The surface covered by the binder was mostly helical, combining a stretch rich in acidic side chains, a run of leucines and valines, and a short C-terminal tail. It belonged to a metal-sensing transcriptional repressor from Bacillota, possibly just one domain of that protein.

Target sequence: MTTPGPASCKEILQRLRTLKGHVTGVEKMIEEGADCSALLVQVAALDAILGRIRDYLLEEQLESCLREAAHLPEEDRSRRVHEVVSTWSKLLNKK

The binder was a nanobody of 119 residues, numbered here sequentially rather than by an antibody scheme.

Starting sequence: QVQLQESGGGLVQAGGSLRLSCAASGITSRPINSAWYRQTPGKQRERIAIIRFSGRTDYVDSVKGRFTISRDDAKNTMYLQMNSLIPEDTAVYYCNLLLIRDEELKDFWGRGTQVTVSS

The predicted pose of the binder on its target:
């Protein structure tokens, strides 16, 4: 079972709070008739916030996997790490 | 072929500063971990600073507050700013990247650069 450490939880929550406020701001911009260029800048900012949350979660997942795997026989350790790394590669390898 | 090139080492007087660079070639994505290690003769190589995938950093106590690790993803280069140097900082410094390659985690190391702090 993997949970984020205290530092990662703090960072994730702060970024989630920023995301909530930013979304509200974008809603108001749309209601007020903002042009597409202004909206695209805000959407890019939202995407960046989500990317940072994802990065913290991936980091915690891999670190937890490595910590737990250190107690396994070598064959089991290699398989467990490979599973996590494969999932990571698929999530990050998009075009 | 991943290649790491350290630079910036040398001789410096106590109290001085150096900036180490580690330029990486042959990488296509952000490293999982980027770290600086150092080693003195007869001792095990010690990780002294790390910058993680998320950008979070950690330092060993002996360098905290004096050394700063950073990275420039556009240049595939990481740095170690070393301030308030003391003779105990004398060592060979190595850069290390942990990368995903062929769906495996692989460590890559530089050749090392000597830092000598004179009293």
């Amino acid at each position: 079972m993997t949970t984020p450490g205290p530092a990662s939880c703090k960072e994730i929550l702060q970024r989630l709070r920023t995301l909530k406020g930013h979304v509200t701001g974008v809603e108001k911009m749309i209601e007020e008739g903002a042009d597409c260029s202004a909206l695209l800048v805000q959407v890019a900012a939202l995407d960046a916030i989500l990317g940072r949350i994802r990065d913290y979660l991936l980091e915690e997942q891999l670190e937890s996997c490595l910590r737990e795997a250190a107690h396994l026989p070598e064959e089991d350790r290699s398989r467990r790490v490979h599973e996590v790394v494969s999932t990571w590669s698929k999530l990050l390898n998009k075009k | 072929q991943v290649q790491l090139q350290e630079s910036g080492g040398g001789l410096v007087q106590a109290g001085g500063s150096l900036r180490l660079s580690c330029a990486a070639s042959g990488i296509t994505s952000r490293p999982i971990n980027s770290a600086w290690y150092r080693q003195t003769p007869g001792k095990q190589r010690e990780r002294i600073a790390i910058i993680r995938f998320s950008g979070r950093t950690d330092y060993v106590d002996s360098v905290k507050g004096r050394f700063t690790i950073s990275r420039d993803d556009a240049k595939n280069t990481m740095y170690l700013q070393m301030n308030s140097l003391i003779p105990e900082d004398t060592a060979v410094y190595y850069c290390n990247l942990l990368l995903i390659r062929d769906e495996e985690l692989k460590d890559f190391w530089g050749r090392g650069t000597q830092v000598t702090v004179s009293s």

Every structure and outcome below reflects how a prediction model saw the interface, and none was measured in a lab. Each round mutated the best design so far, called the baseline, and was compared with it.

## Round 1: T28Q and R52K

The binder received T28Q in CDR1 and R52K in CDR2. The starting design had no reliable placement on the target, so neither old residue had known partners.

Predicted affinity increased, and the variant became the baseline. K52 lay against the target's E59 and formed a salt bridge with E63, while Q28 made no consistent contact. That points toward the lysine, although arginine is also positive and the mutations were not separated.

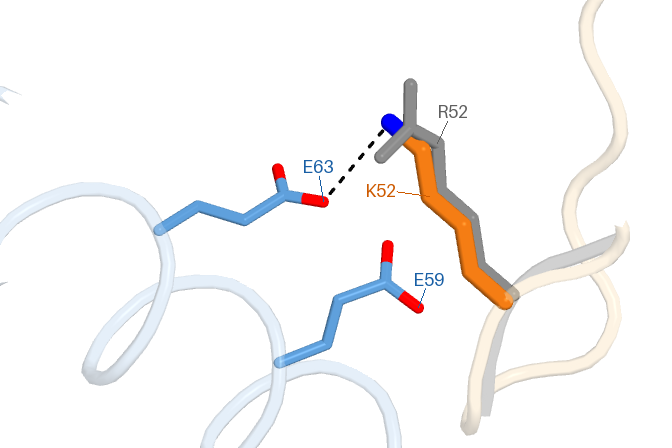
R52K beside target E59 and E63, with the old side chain gray, the new one orange and target residues blue. Each close-up shows one of several predicted models, with close polar atoms joined by dashes; some don't hold up in repeat predictions, and the text doesn't count them.

## Round 2: S29Y and F53L

In CDR1, S29 had no steady partner. In CDR2, F53 rested on the target's D55, W88 and L92.

The affinity prediction went up, and both mutations were kept. Y29 lay across target S89, L92 and N93, and L53 met D55, L58 and L92. The binder shifted, losing contacts with W88, while its R30 gained hydrogen bonds to the backbone of target L91 and L92. The larger ring and smaller leucine may together have seated CDR1 against the end of the helix.

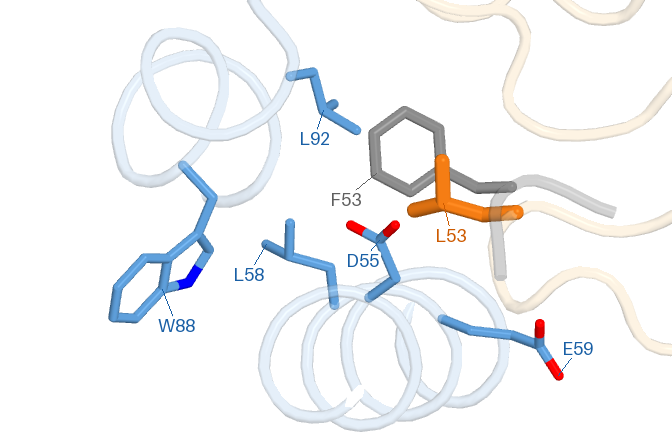
F53L among target D55, L58, E59, W88 and L92.

## Round 3: Q28Y and L53K

Binder Q28 only grazed the target's N93 and K94, while L53 sat against D55, L58 and L92.

The verdict was sharply reduced predicted binding, and the baseline stayed. The model could no longer place the binder with confidence. Lysine might seem suited to D55, but it may have put a charge against two leucines; the tyrosine could also have contributed.

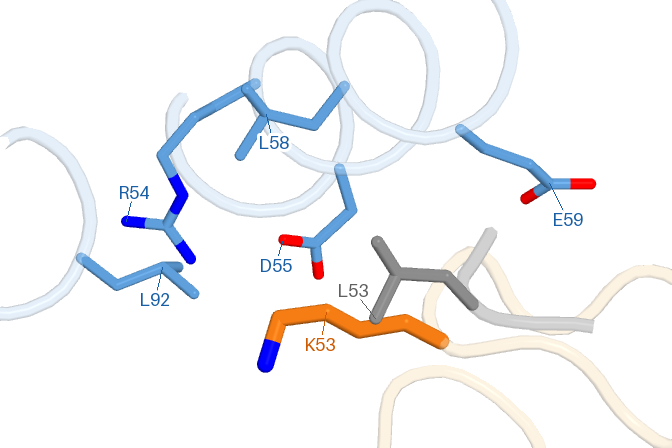
L53K with target R54, D55, L58, E59 and L92.

## Round 4: Q28S and I32V

Both mutations shortened CDR1 side chains. Q28 brushed the target's tail, and I32 made hydrophobic contact with its L62 and L92.

Predicted affinity decreased relative to the baseline, which was retained. S28 skimmed target N93, V32 met W88 instead of the leucines, and binder R30 lost its backbone hydrogen bonds. Valine is one carbon shorter than isoleucine and perhaps could not support the same arrangement, though it was not tested alone.

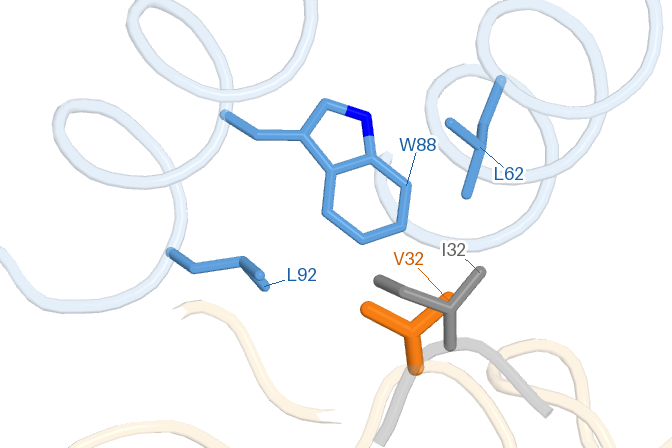
I32V near target L62, W88 and L92.

## Round 5: I27M and I32R

In CDR1, I27 had no regular contact, whereas I32 touched the target's L62 and L92.

The affinity prediction fell steeply, and the pair was dropped. No dependable pose emerged. Arginine is the likelier cause, since burying a charge against leucines costs it water without supplying a partner.

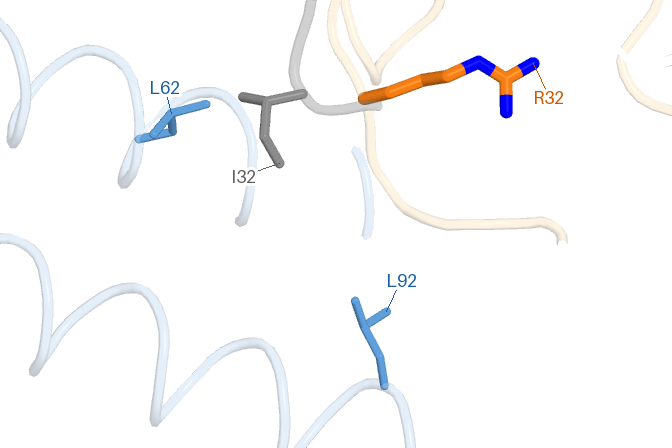
I32R beside target L62 and L92.

## Round 6: R56H and I100L

R56, in CDR2, formed a salt bridge with the target's E59. I100, in CDR3, rested on V85, S89 and L92.

The verdict was much weaker predicted binding, so neither mutation stayed. The binder's position became uncertain. Histidine is shorter than arginine and mostly uncharged, so it probably could not keep the bridge, and leucine's different branching may have added to the loss.

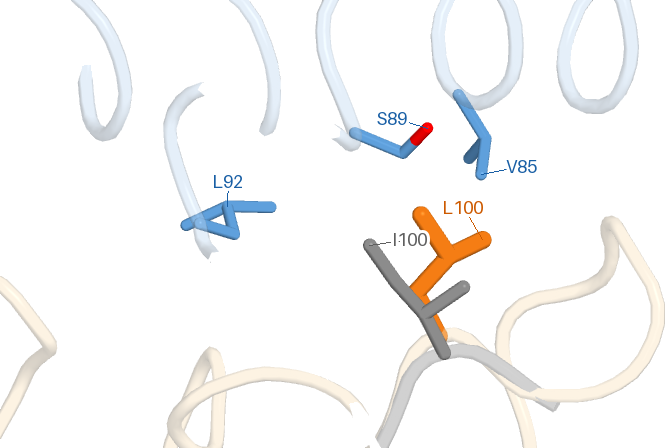
I100L near target V85, S89 and L92, with the variant laid onto the earlier design's pose.

## Round 7: K52R and I100S

Binder K52, which touched the target's E59 and paired with E63, reverted to arginine. I100, against V85, S89 and L92, became serine.

Predicted affinity decreased greatly, leaving the baseline unchanged and the variant without a settled pose. Both designs carrying R52 lacked one, which hints at a preference for lysine. However, serine also removed hydrophobic surface from CDR3.

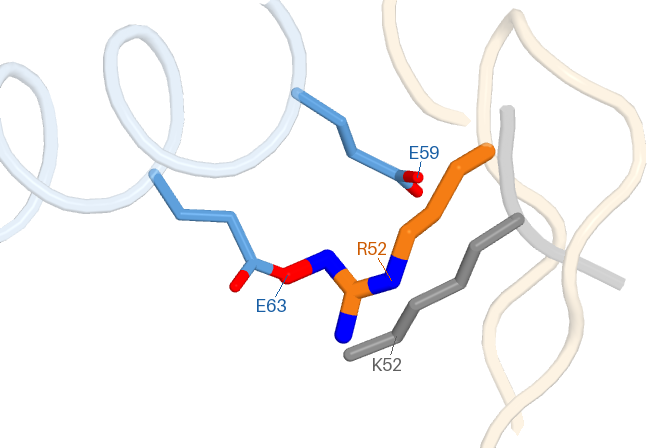
K52R beside target E59 and E63.

## Round 8: N33Y, I100P and E103H

N33, in CDR1, had no consistent partner. In CDR3, I100 covered the target's V85, S89 and L92, and E103 hydrogen-bonded to H82.

The affinity prediction rose, and all three were carried forward. Y33 hydrogen-bonded to target E63 and reached L66, P100 touched L92, and H103 lay against H82 with a hydrogen bond to S86. Binder I27 and Q28 also engaged target K94. Tyrosine suits a boundary between acidic and hydrophobic surface, and proline may have stiffened CDR3, but this round could not divide the credit.

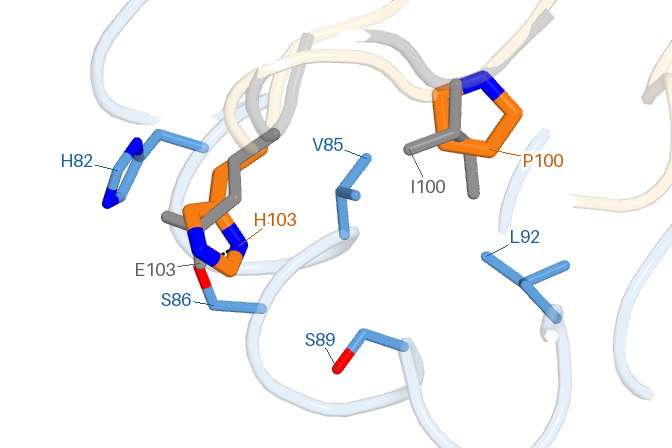
E103H and I100P with target H82, V85, S86, S89 and L92.

## Round 9: P100I

This single mutation restored isoleucine in CDR3, where P100 touched the target's L92.

The verdict was greatly reduced predicted binding, and proline stayed. I100 met target V85 and W88, while binder Q28 and R30 lost their backbone hydrogen bonds near the tail. Isoleucine had served in earlier baselines, but in this sequence proline clearly mattered, perhaps by shaping CDR3 so that CDR1 could seat properly.

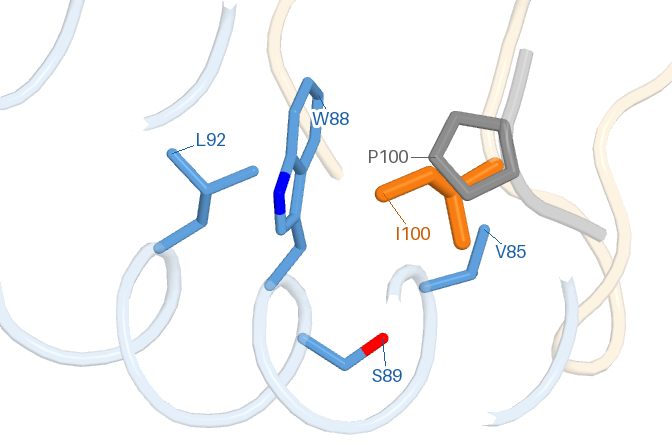
P100I among target V85, W88, S89 and L92.

## Round 10: L105F

L105, in CDR3, nestled against the target's L66, V81 and V85.

Predicted affinity fell far below that of the baseline, which was kept. The model found no convincing placement. Since phenylalanine is also hydrophobic and nothing else changed, its larger, flat ring probably fitted the patch poorly.

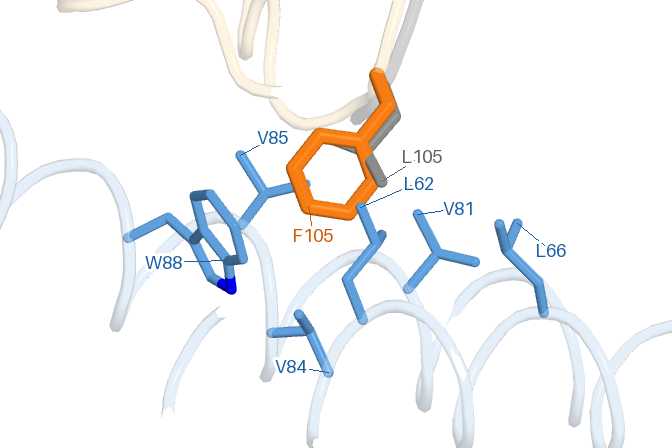
L105F with target L62, L66, V81, V84, V85 and W88.

## Round 11: Y29F and E104M

Binder Y29 lay on the target's S89, L92 and N93, while E104 in CDR3 only brushed V81 and V85.

The affinity prediction dropped sharply, and both mutations were discarded. The pose was no longer well defined. The contacts do not explain this, since Y29 had no identified hydrogen bond to lose and E104 was peripheral.

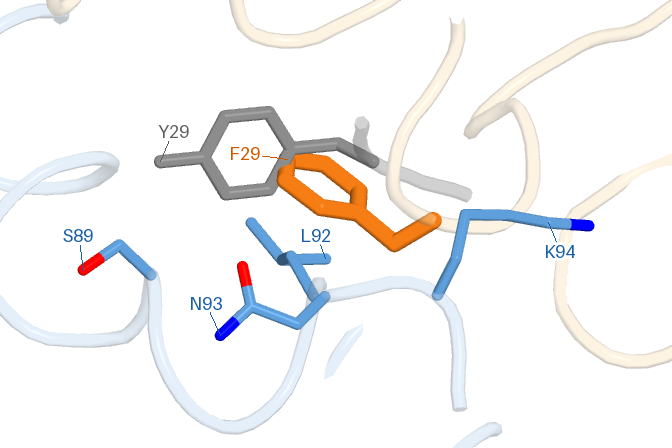
Y29F near target S89, L92, N93 and K94, with the variant laid onto the earlier design's pose.

## Round 12: L53R and H103T

Binder L53 touched the target's D55 and L58. H103 rested on H82 and hydrogen-bonded to S86.

The verdict was far weaker predicted binding, with no trustworthy pose, so the baseline held. As in round 3, a positive charge at 53 accompanied a large loss, suggesting that covering L58 mattered more than pairing with D55. Threonine may also have been too short to replace histidine.

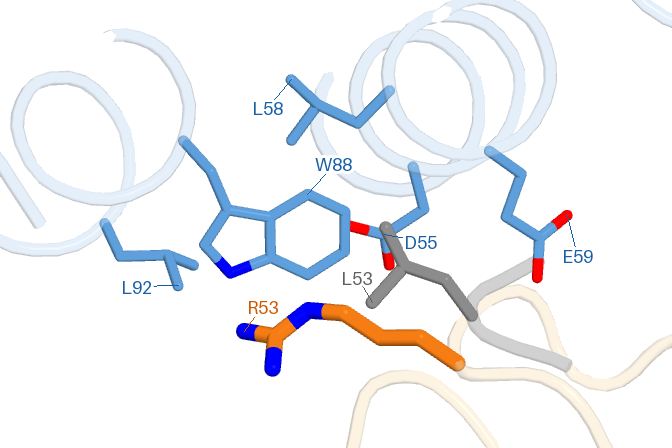
L53R among target D55, L58, E59, W88 and L92.

## Round 13: Y29S and S54N

Binder Y29 covered the target's S89, L92 and N93. S54, in CDR2, touched Y56 and hydrogen-bonded to E59 through both backbone and side chain.

Predicted affinity decreased steeply, and the variant was set aside. Its placement was unresolved. Serine at 29 removed a broad contact surface, while asparagine at 54 may have been too long for the close approach to E59.

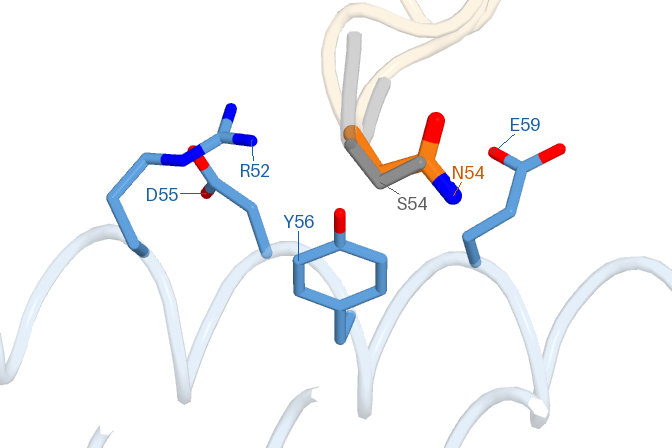
S54N with target R52, D55, Y56 and E59.

## Round 14: I27V, L53F and L98E

Binder I27 touched the target's K94, L53 met D55 and L58, and L98 in CDR3 grazed L66.

The affinity prediction went far down, and none was kept. No clear pose remained. Phenylalanine at 53 had been compatible with a pose in round 1, so suspicion falls also on E98, a new negative charge near hydrophobic and acidic surface.

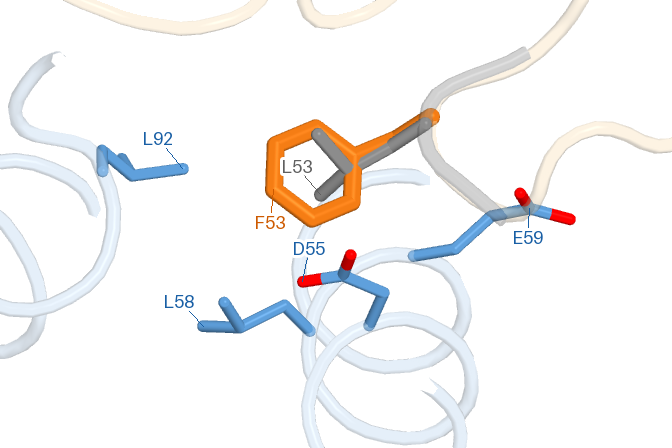
L53F near target D55, L58, E59 and L92, with the variant laid onto the earlier design's pose.

## Round 15: S54K and E104R

Binder S54 sat against the target's Y56 and hydrogen-bonded to E59, while E104 lightly touched V81 and V85.

The verdict was heavily reduced predicted binding, and the baseline stood. The model could not settle on a complex. Lysine's charge complements E59, but like asparagine it may have been too large here. The charge reversal at 104 leaves the cause open.

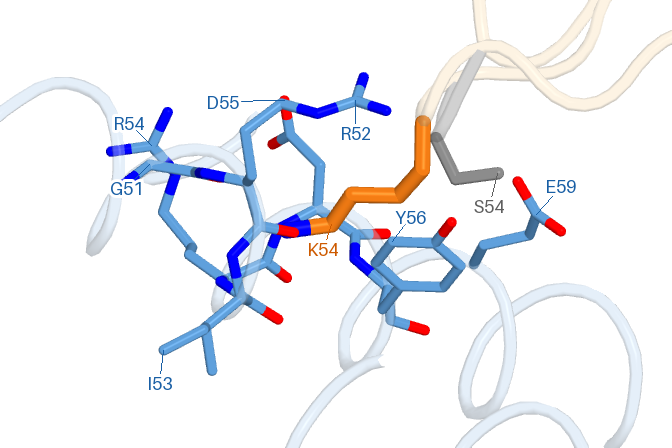
S54K along target G51 to Y56 and E59, with the variant laid onto the earlier design's pose.

## Round 16: Y29L and L105H

Binder Y29 rested on the target's S89, L92 and N93, and L105 on L66, V81 and V85.

Predicted affinity decreased markedly, and the pair was rejected. Confidence in the pose disappeared. Histidine brought a polar ring to an aliphatic patch that had not accepted phenylalanine either, and leucine at 29 probably covered less than tyrosine.

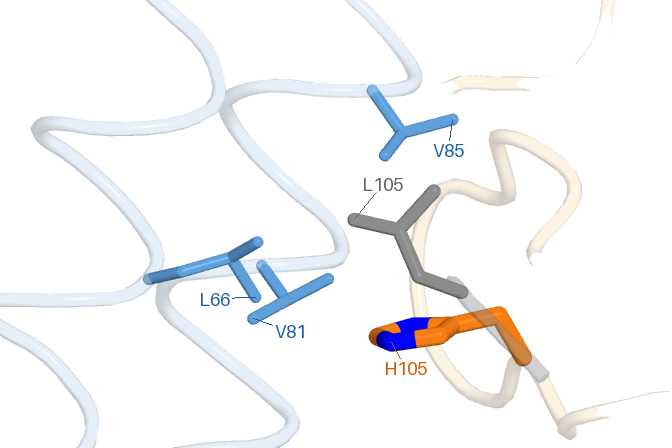
L105H near target L66, V81 and V85, with the variant laid onto the earlier design's pose.

## Round 17: I32L

This CDR1 mutation changed the branching of I32, which touched the target's L62 and L92, without changing its size.

The affinity prediction rose, and the variant became the baseline. L32 kept target L62 and exchanged L92 for E59. Binder L53 also reached E59, while L105 lost V81. Leucine branches farther from the backbone, which may have suited the surface between E59 and L62.

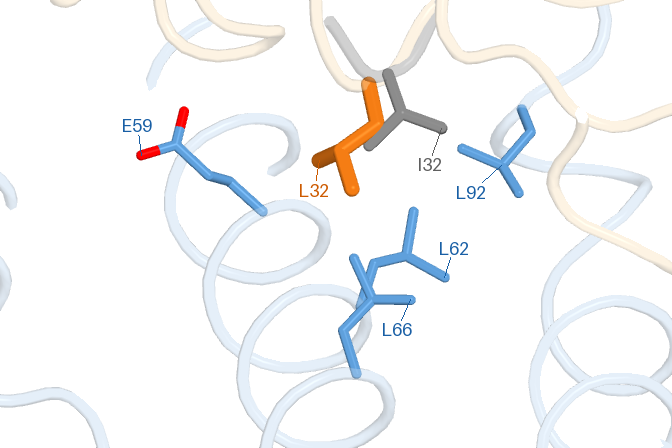
I32L among target E59, L62, L66 and L92.

## What the target wants

The round 17 design was the best overall, carrying T28Q, S29Y, I32L, N33Y, R52K, F53L, I100P and E103H. It was predicted to bind far better than the start, though its interface was modelled with only moderate confidence.

Final sequence: QVQLQESGGGLVQAGGSLRLSCAASGIQYRPLYSAWYRQTPGKQRERIAIIKLSGRTDYVDSVKGRFTISRDDAKNTMYLQMNSLIPEDTAVYYCNLLLPRDHELKDFWGRGTQVTVSS

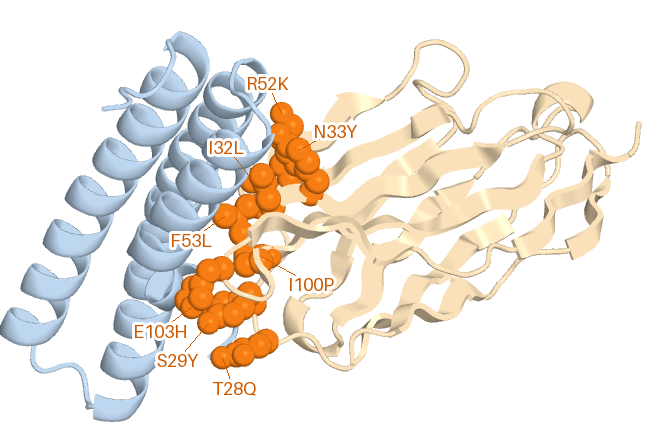
The final complex, with the target pale blue, the binder pale orange and side chains that differ from the start as orange spheres.

On the target's acidic stretch, the predictions favor positive charges and hydrogen bond donors: binder R30 at D55, R56 at E59 and E60, K52 and Y33 at E63, and a small serine at 54 beside E59. On the hydrophobic surface they favor leucines, with binder 53 on L58, 32 on L62, and 105 on L66 and V85. Toward the C-terminus they favor tyrosine at 29, proline at 100 against L92 and histidine at 103 against H82. The better poses also had hydrogen bonds from CDR1 to the target's backbone near the tail, rather than contact with W88.

The preferences at 32, 100 and 105 rest on single mutations and are the firmest; the others come from combined mutations or contacts alone. The predictions argue against rings at 105 and isoleucine in place of P100 and, more tentatively, against positive charges at 32 or 53, larger side chains at 54 and replacing Y29.